# A nanobody against a clostridial rhodanese homology domain

The target was a rhodanese homology domain from Clostridium, possibly one part of a larger protein. Its site spanned helices and neighboring loops, with a mixture of hydrophobic, polar and charged side chains.

Target sequence: MNSLTSDEMTIKADDLDKLIDKINLIDIREDYEYDEGHVKGAKNIPMNDLIQEPEEYLDINEKYYIICHSGRRSDFTCRILRDAGYNVVDVLYGTEGYPGDLEIE

Starting nanobody (VHH) sequence: QVQLVESGGGLVQPRGSLRLSCAASGFPIPILFFSWYRQAPGKEREMVSTIVVSGGFENYSDSVKGRFTISRDNAKNTVYLHMNSLKPEDTAVYYCNAETPSYTPWGQGTQVTVSS

Computed backbone of the complex, before any changes:
């Protein structure tokens, strides 16, 4: 094995803290899930809003990390967004797998 | 709690067809989307297809595009996987899954076997 791809399509939630201050993190859960606790710095854009009109929320030239509760909504959403040409990273295991403290607002 | 019950699995010859059903019931919690997953012996469970309850988006894994169709009957709270042009590689236990805001219920699985 002479090389590893450096192009990430996924990242585990427990690796997210290394990057938290450097990334565009989007929490695609429903508003009330976000309000009950979310990863620091995440913006809330519910999945249905994001996939229906991604150009309203995303810049095609930027990289976004997509997080949800357990990873299932983010897996689906990233597949849709990548097909539309967006640069997105799926955060595996979601906020459920995030080891840090969640912010409450 | 939402309960999911799969049905429609069985033994089928190559190039044959099957329709899987997944009936959702239980406490009324919003379901955001349904997915079909499958797991062959010795392999990890993999996504097959997803359908969003609101808005009509569907997605398919590359291995099933053009052969499988996901659909939903809102009145029956039931999702279907129409499987055509079946191959031995499609042999697996097929699981239905629903995404809700609170948790992710899974069905018990239904076996699909495509003879080689």
């Amino acid at each position: 094995m002479n090389s590893l791809t450096s192009d990430e399509m996924t990242i585990k939630a427990d690796d997210l803290d290394k990057l938290i201050d450097k990334i565009n993190l989007i929490d695609i859960r429903e508003d009330y899930e976000y309000d009950e606790g979310h990863v620091k710095g995440a913006k809330n854009i519910p999945m249905n809003d994001l996939i229906q009109e991604p150009e309203e929320y995303l810049d095609i030239n930027e990289k976004y990390y997509i997080i949800c509760h357990s990873g299932r909504r983010s897996d689906f959403t990233c597949r849709i967004l990548r097909d539309a040409g967006y640069n997105v990273v799926d955060v595996l295991y979601g906020t459920e797998g995030y080891p840090g403290d969640l912010e409450i607002e | 709690q939402v309960q999911l019950v799969e049905s429609g699995g069985g033994l089928v010859q190559p190039r044959g067809s099957l329709r899987l059903s997944c009936a959702a019931s239980g406490f009324p919690i919003p379901i955001l989307f349904f997915s079909w997953y499958r797991q062959a012996p010795g392999k990890e469970r993999e996504m097959v297809s997803t359908i969003v309850v609101s808005g009509g988006f569907e997605n398919y894994s590359d291995s099933v595009k053009g052969r499988f169709t996901i659909s939903r009957d809102n009145a029956k709270n039931t999702v279907y996987l129409h499987m055509n042009s079946l191959k031995p590689e499609d042999t697996a236990v097929y699981y239905c899954n629903a995404e809700t805001p609170s948790y992710t219920p899974w069905g018990q699985g239904t076996q699909v076997t495509v003879s080689s």

Residues are numbered sequentially along each chain, without an antibody numbering scheme. All structures and binding outcomes came from computer predictions, and none was measured in an experiment. Each step made several replacements in the baseline, the best design up to that point.

At the start, the binder's L32 and F33, in the first binding loop (CDR1), lay against target R73. In CDR2, T50, V52 and N59 gathered around target F76, while in CDR3, E99 formed a salt bridge with target R73. The binder's framework reached target R72 through Y37 and W106.

## The loops around target R73 and F76

Step 1 combined L32W and F33V in CDR1 with P101D in CDR3, and was predicted to weaken binding. In the baseline, L32 had rested on target R73, F33 on target M47, R72 and R73, and P101 on target Y32 and E33. The variant could not be placed reliably, so there were no new contacts to explain the loss.

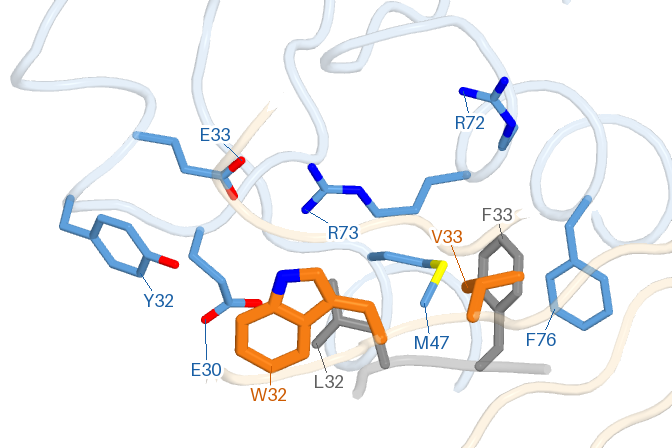
F33V and L32W near target M47, R72 and R73, with old side chains in gray, new ones in orange and target residues in blue. Here and below, any dashes link polar atoms that lie close in one sampled model; only those that persist from model to model count as bonds in the text.

Step 2, with E58S and N59T in CDR2 and T104M in CDR3, ranked lower. Binder E58 had only grazed target F76, but N59 had leaned on target F76 and R79, and T104 on target R72. Disturbing either of the firmer positions may have mattered, though the new arrangement was too uncertain to tell.

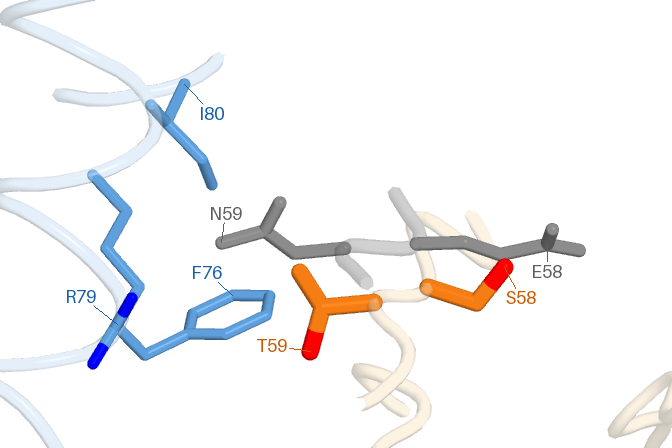
N59T and E58S beside target F76, R79 and I80.

In step 3, G55L and F57L in CDR2 and E99N in CDR3 were computed to be unfavorable. Binder G55 had brushed target Q52, and F57 had covered target I51, Q52 and I80. No dependable complex emerged, but leucine offers less surface than phenylalanine, and a neutral asparagine could not have kept the salt bridge from E99 to target R73.

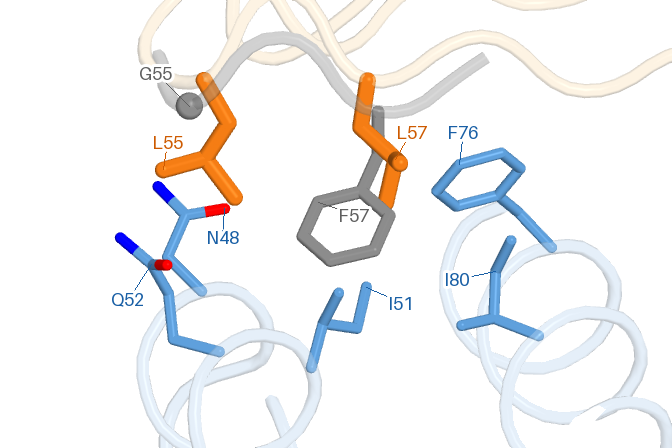
F57L and G55L near target I51, Q52 and I80.

Step 4 changed only CDR2, through G55R and F57H, and the design was less likely to bind, by the model. Its position on the target was unresolved. The smaller, more polar histidine may have suited target I51 and I80 poorly, or the loop may have needed the flexibility of glycine.

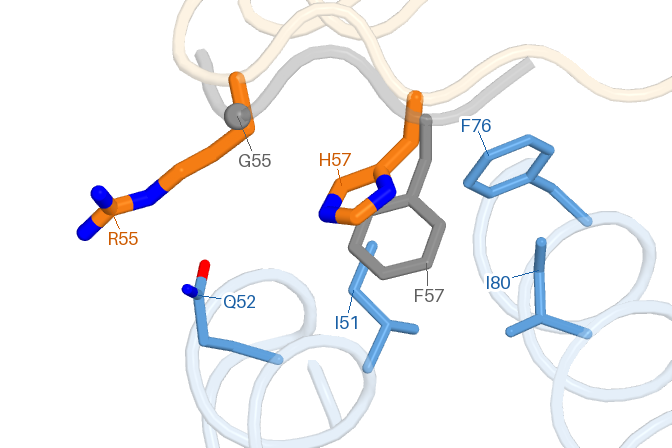
F57H and G55R with target I51, Q52, F76 and I80.

Step 5 brought V52F into CDR2 and E99P and T104N into CDR3, and it ranked lower. The old side chains had met target F76, R73 and R72, respectively, and the new ones could not be located with confidence. Proline removes the acid and restricts the backbone, a plausible cost that could not be separated from the other replacements.

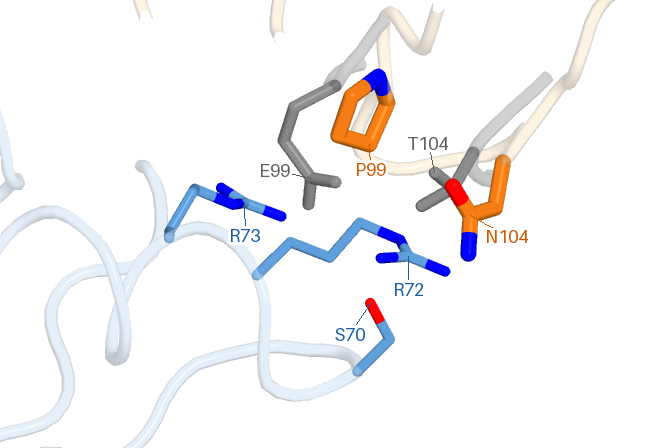
E99P and T104N near target S70, R72 and R73, with the variant laid onto the earlier design's pose.

## The charged patch at target E30, R72 and R73

Step 6 paired L32F in CDR1 with T50E in CDR2 and was predicted to strengthen binding. Binder F32 kept the leucine's contact with target R73 and also reached target E30. Like the threonine before it, E50 lay against target F76, but it added a salt bridge to target R72.

Elsewhere, binder S35 gained a hydrogen bond to target R72, while F33 left target M47. The broader ring and the new charge pair could each have helped, and both replacements entered the baseline.

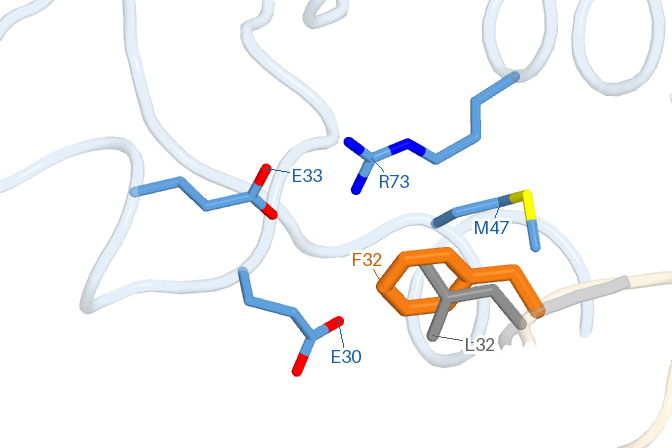
L32F among target E30, E33, M47 and R73.

Step 7 made one replacement in each loop, F32W, S54R and P101D, and ranked far higher. Binder W32 retained the contacts with target E30 and R73. Position 54 exchanged a hydrogen bond to target N48 for a salt bridge to target E30. Where P101 had only skimmed the surface, D101 rested on target H69, hydrogen-bonded to target S70 and formed a salt bridge with target R73. It also made backbone hydrogen bonds to target S70 and R72, although it sat near the like charge of target E33.

The binder shifted as a whole, with E50 now pairing with target R79 and F33 leaving target R72 and R73. Better charge matching probably contributed to the gain. W32 and D101 had also appeared in step 1, which suggests that their value depended on their neighbors. All three replacements were carried forward.

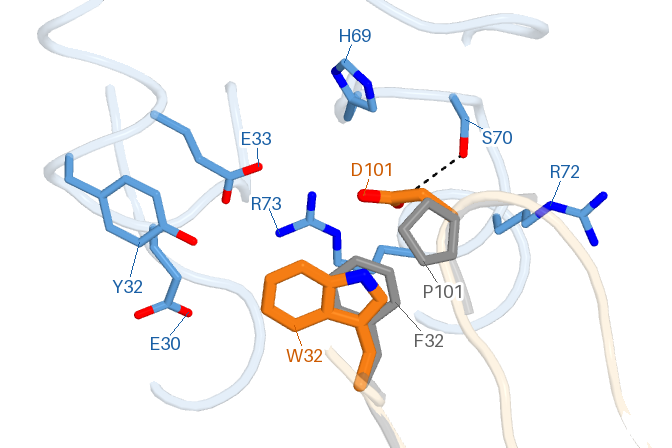
P101D and F32W with target E30, H69, S70, R72 and R73, with the old binder laid onto the new pose.

## The helical face at target I51, F76 and I80

In step 8, P28T in CDR1 and F57I in CDR2 were predicted to weaken binding greatly. Binder P28 had made no lasting contact, whereas F57 had lain across target I51, Q52 and I80, with a backbone hydrogen bond to target N48. Exchanging that flat ring for a branched side chain was the likelier cause, although the variant had no trustworthy placement.

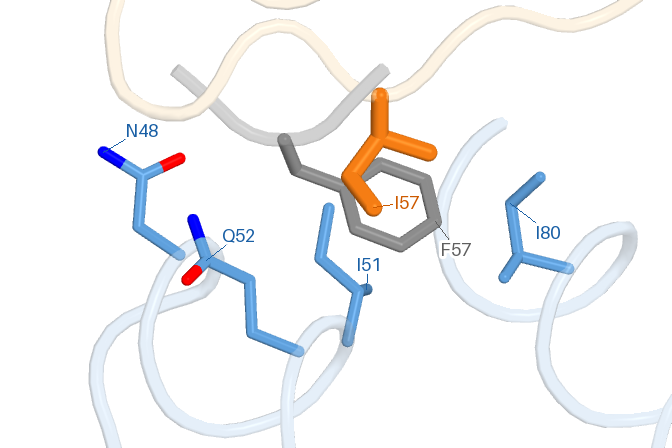
F57I beside target N48, I51, Q52 and I80.

Step 9 joined E50F and E58T in CDR2 with S102D in CDR3, a set computed to be strongly unfavorable. Binder F50 stayed on target F76 and added target I80, but gave up the salt bridge to target R79. Position 58 remained out of steady contact, and position 102 kept its backbone hydrogen bond to target R72. Binder V52 lost target M47 and F76, and G55 lost its backbone hydrogen bond to target Q52, so the new ring may have crowded its surroundings.

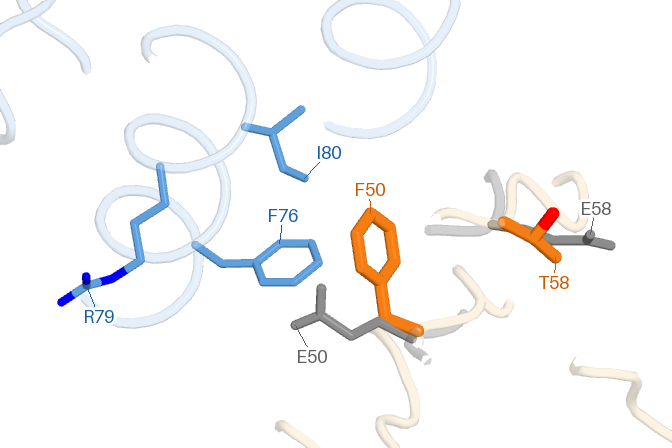
E50F and E58T near target F76, R79 and I80.

With F33L in CDR1 and Y103R and T104Y in CDR3, step 10 ranked far lower. Binder F33 had rested on target F76, while T104 had hydrogen-bonded to target R72, which Y103 scarcely reached. The model found no convincing complex. Placing a positive charge and a bulky ring near that arginine could have been costly, as could the change at 33.

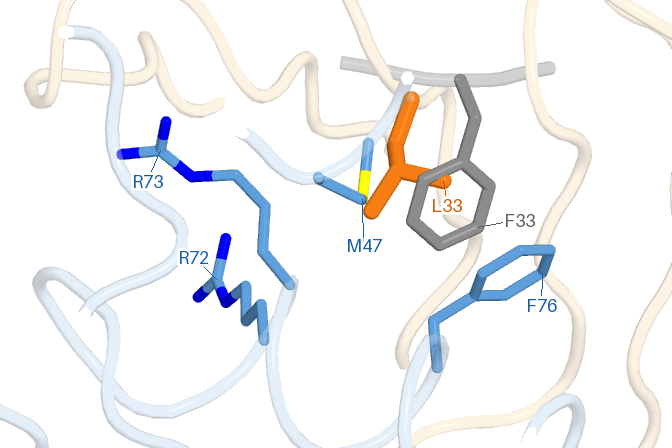
F33L with target M47, R72, R73 and F76.

## The polar contacts from target S70 to Q52

Step 11 altered a stretch of CDR3 with T100Q, D101Q and S102E, leaving the design much less likely to bind, by the model. Binder T100 had been marginal at target R72, and S102 had made a backbone hydrogen bond to it. The new contacts were uncertain, but glutamine is longer than aspartate and uncharged, so it probably could not reproduce the links from D101 to target S70 and R73.

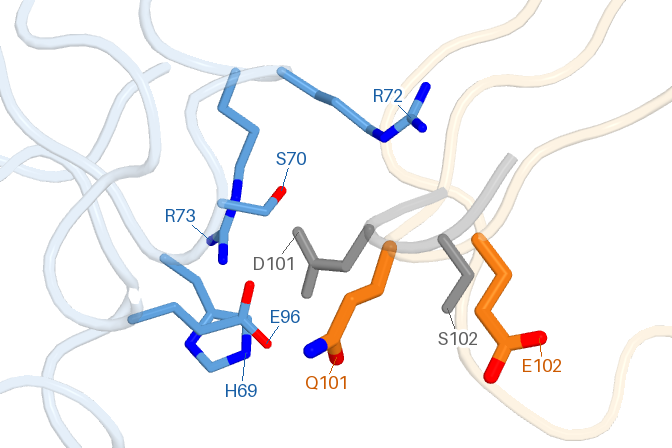
D101Q and S102E near target H69, S70, R72 and R73, with the variant laid onto the earlier design's pose.

Step 12 introduced W32R in CDR1 with G56N and N59Y in CDR2, and was computed to be highly unfavorable. Binder R32 gained a salt bridge to target E33, but lost the tryptophan's contact with target E30 and put a positive charge against target R73. That repulsion may have outweighed the new pair. In CDR2, position 59 moved from target I80 to R79, N56 found no steady partner, and V52 lost target M47 and N48.

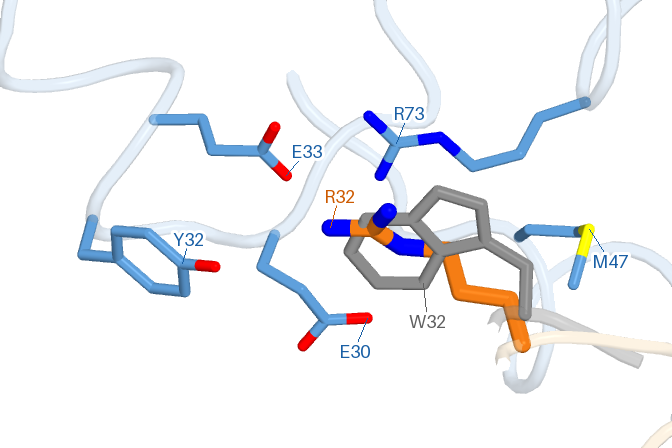
W32R among target E30, Y32, E33 and R73.

For step 13, W32H and F33E in CDR1 and E99V in CDR3 were predicted to weaken binding sharply. They shrank the ring lying on target E30 and R73, put an acid where the binder had met the hydrophobic target F76, and removed the acid then paired with target R72. Any of these could have hurt, and no reliable structure was available to distinguish them.

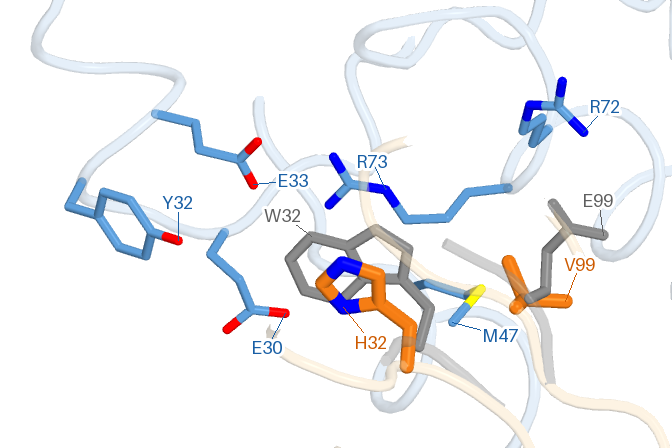
W32H and E99V near target E30, R72 and R73, with the variant laid onto the earlier design's pose.

Step 14, comprising G55S and G56S in CDR2 and Y103L in CDR3, ranked lower. Binder S55 lay against target Q52 in place of the glycine's backbone hydrogen bond, and S56 hydrogen-bonded to the same residue. L103 lost the tyrosine's faint contact with target R72. Binder V52 and F57 both lost their hold on target N48 while gaining other contacts, suggesting that the serines had reshaped the turn.

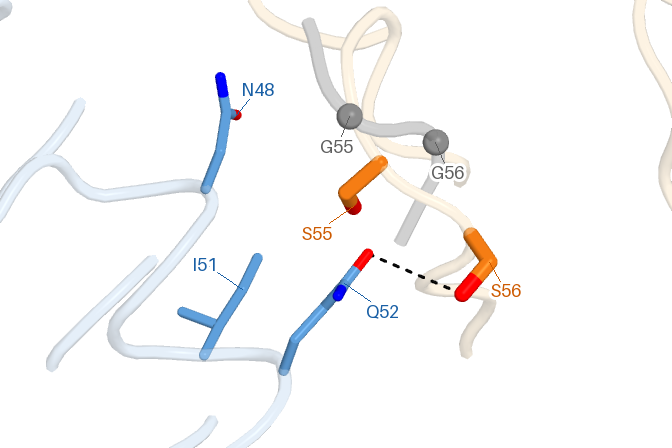
G55S and G56S beside target N48, I51 and Q52.

## Target R72, F76 and their surroundings

Step 15 combined P28T in CDR1 with S102D and Y103E in CDR3, and the design was more likely to bind, by the model. The contacts did not explain this well. Position 28 still had no steady partner, and D102 and E103 only grazed target R72. Binder D101 settled against target S70, but backbone hydrogen bonds were lost at binder positions 57, 101 and 102. Longer-range attraction between the added acids and the target's arginines was one possible reason. All three replacements joined the baseline.

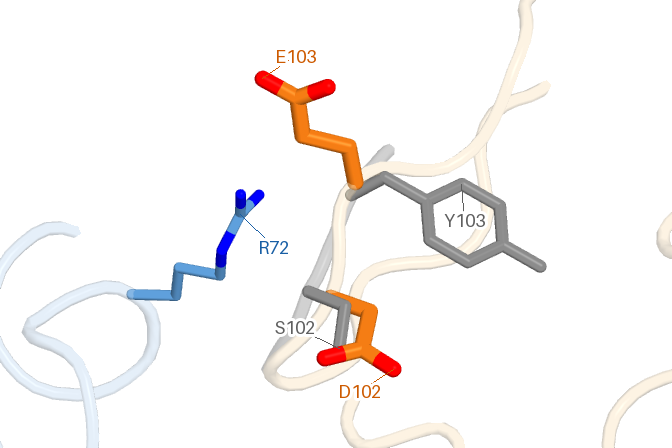
S102D and Y103E beside target R72.

In step 16, F33V in CDR1 and E50F in CDR2 were computed to be favorable. Binder V33 kept the contact with target F76 and added target M47. F50 gave up the salt bridge to target R79 and spread across target I51, F76 and I80. The binder's own framework M47 also reached target F76, and G56 and F57 gained backbone hydrogen bonds to target N48, although F57 left target I80.

Each replacement had appeared without the other in a lower-ranked design, in steps 1 and 9. The smaller residue at 33 may have made room for the ring at 50, though those designs differed elsewhere too. Both were kept.

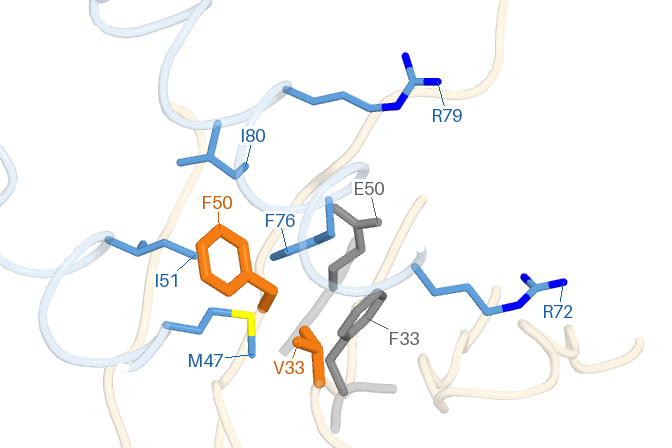
E50F and F33V with target M47, I51, F76 and I80.

Step 17 made R54S in CDR2 and D101S in CDR3, and ranked far lower. Binder S54 hydrogen-bonded to target Q52 in place of the arginine's salt bridge to target E30. S101 merely brushed target Y32, having lost the aspartate's contacts with target H69, S70 and R73. The binder shifted, picking up target R79 and D83. The charged residues had probably helped hold its orientation, although their separate contributions remained unknown.

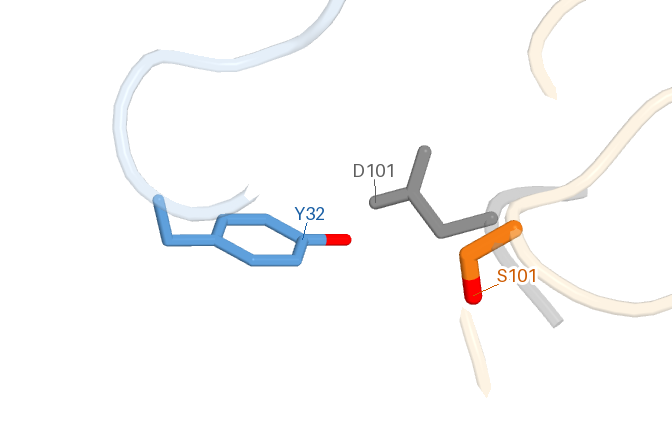
D101S near target Y32, with the old binder laid onto the new pose.

## The interface as a whole

The best design was the baseline from step 16, which ranked far higher than the start and had a confidently predicted interface. It carried P28T, L32W, F33V, T50F, S54R, P101D, S102D and Y103E.

Final sequence: QVQLVESGGGLVQPRGSLRLSCAASGFTIPIWVFSWYRQAPGKEREMVSFIVVRGGFENYSDSVKGRFTISRDNAKNTVYLHMNSLKPEDTAVYYCNAETDDETPWGQGTQVTVSS

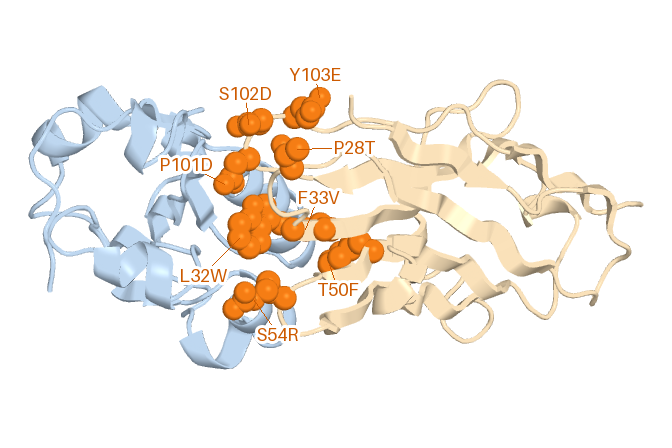
The whole final complex, with the target in pale blue, the binder in pale orange and side chains that differ from the start as orange spheres.

Because replacements always came in groups, the preference at any one position remained an inference. On the hydrophobic face formed by target M47, I51, F76 and I80, the predictions favored a small nonpolar V33 together with aromatic F50 and F57. They also favored keeping the binder's glycines at 55 and 56, beside target N48 and Q52.

On the charged patch, they favored a large aromatic at binder position 32 against target E30 and R73, an arginine at 54 for target E30, and a short acid at 101 for target S70 and R73. Around target R72, they favored acidic and small polar side chains, supplied by binder E99, D102, E103 and T104.

The predictions disfavored combinations that replaced binder F57 or E99, removed the charges at 54 and 101, put an acid at 33 against target F76, or brought positive charge close to target R72 and R73.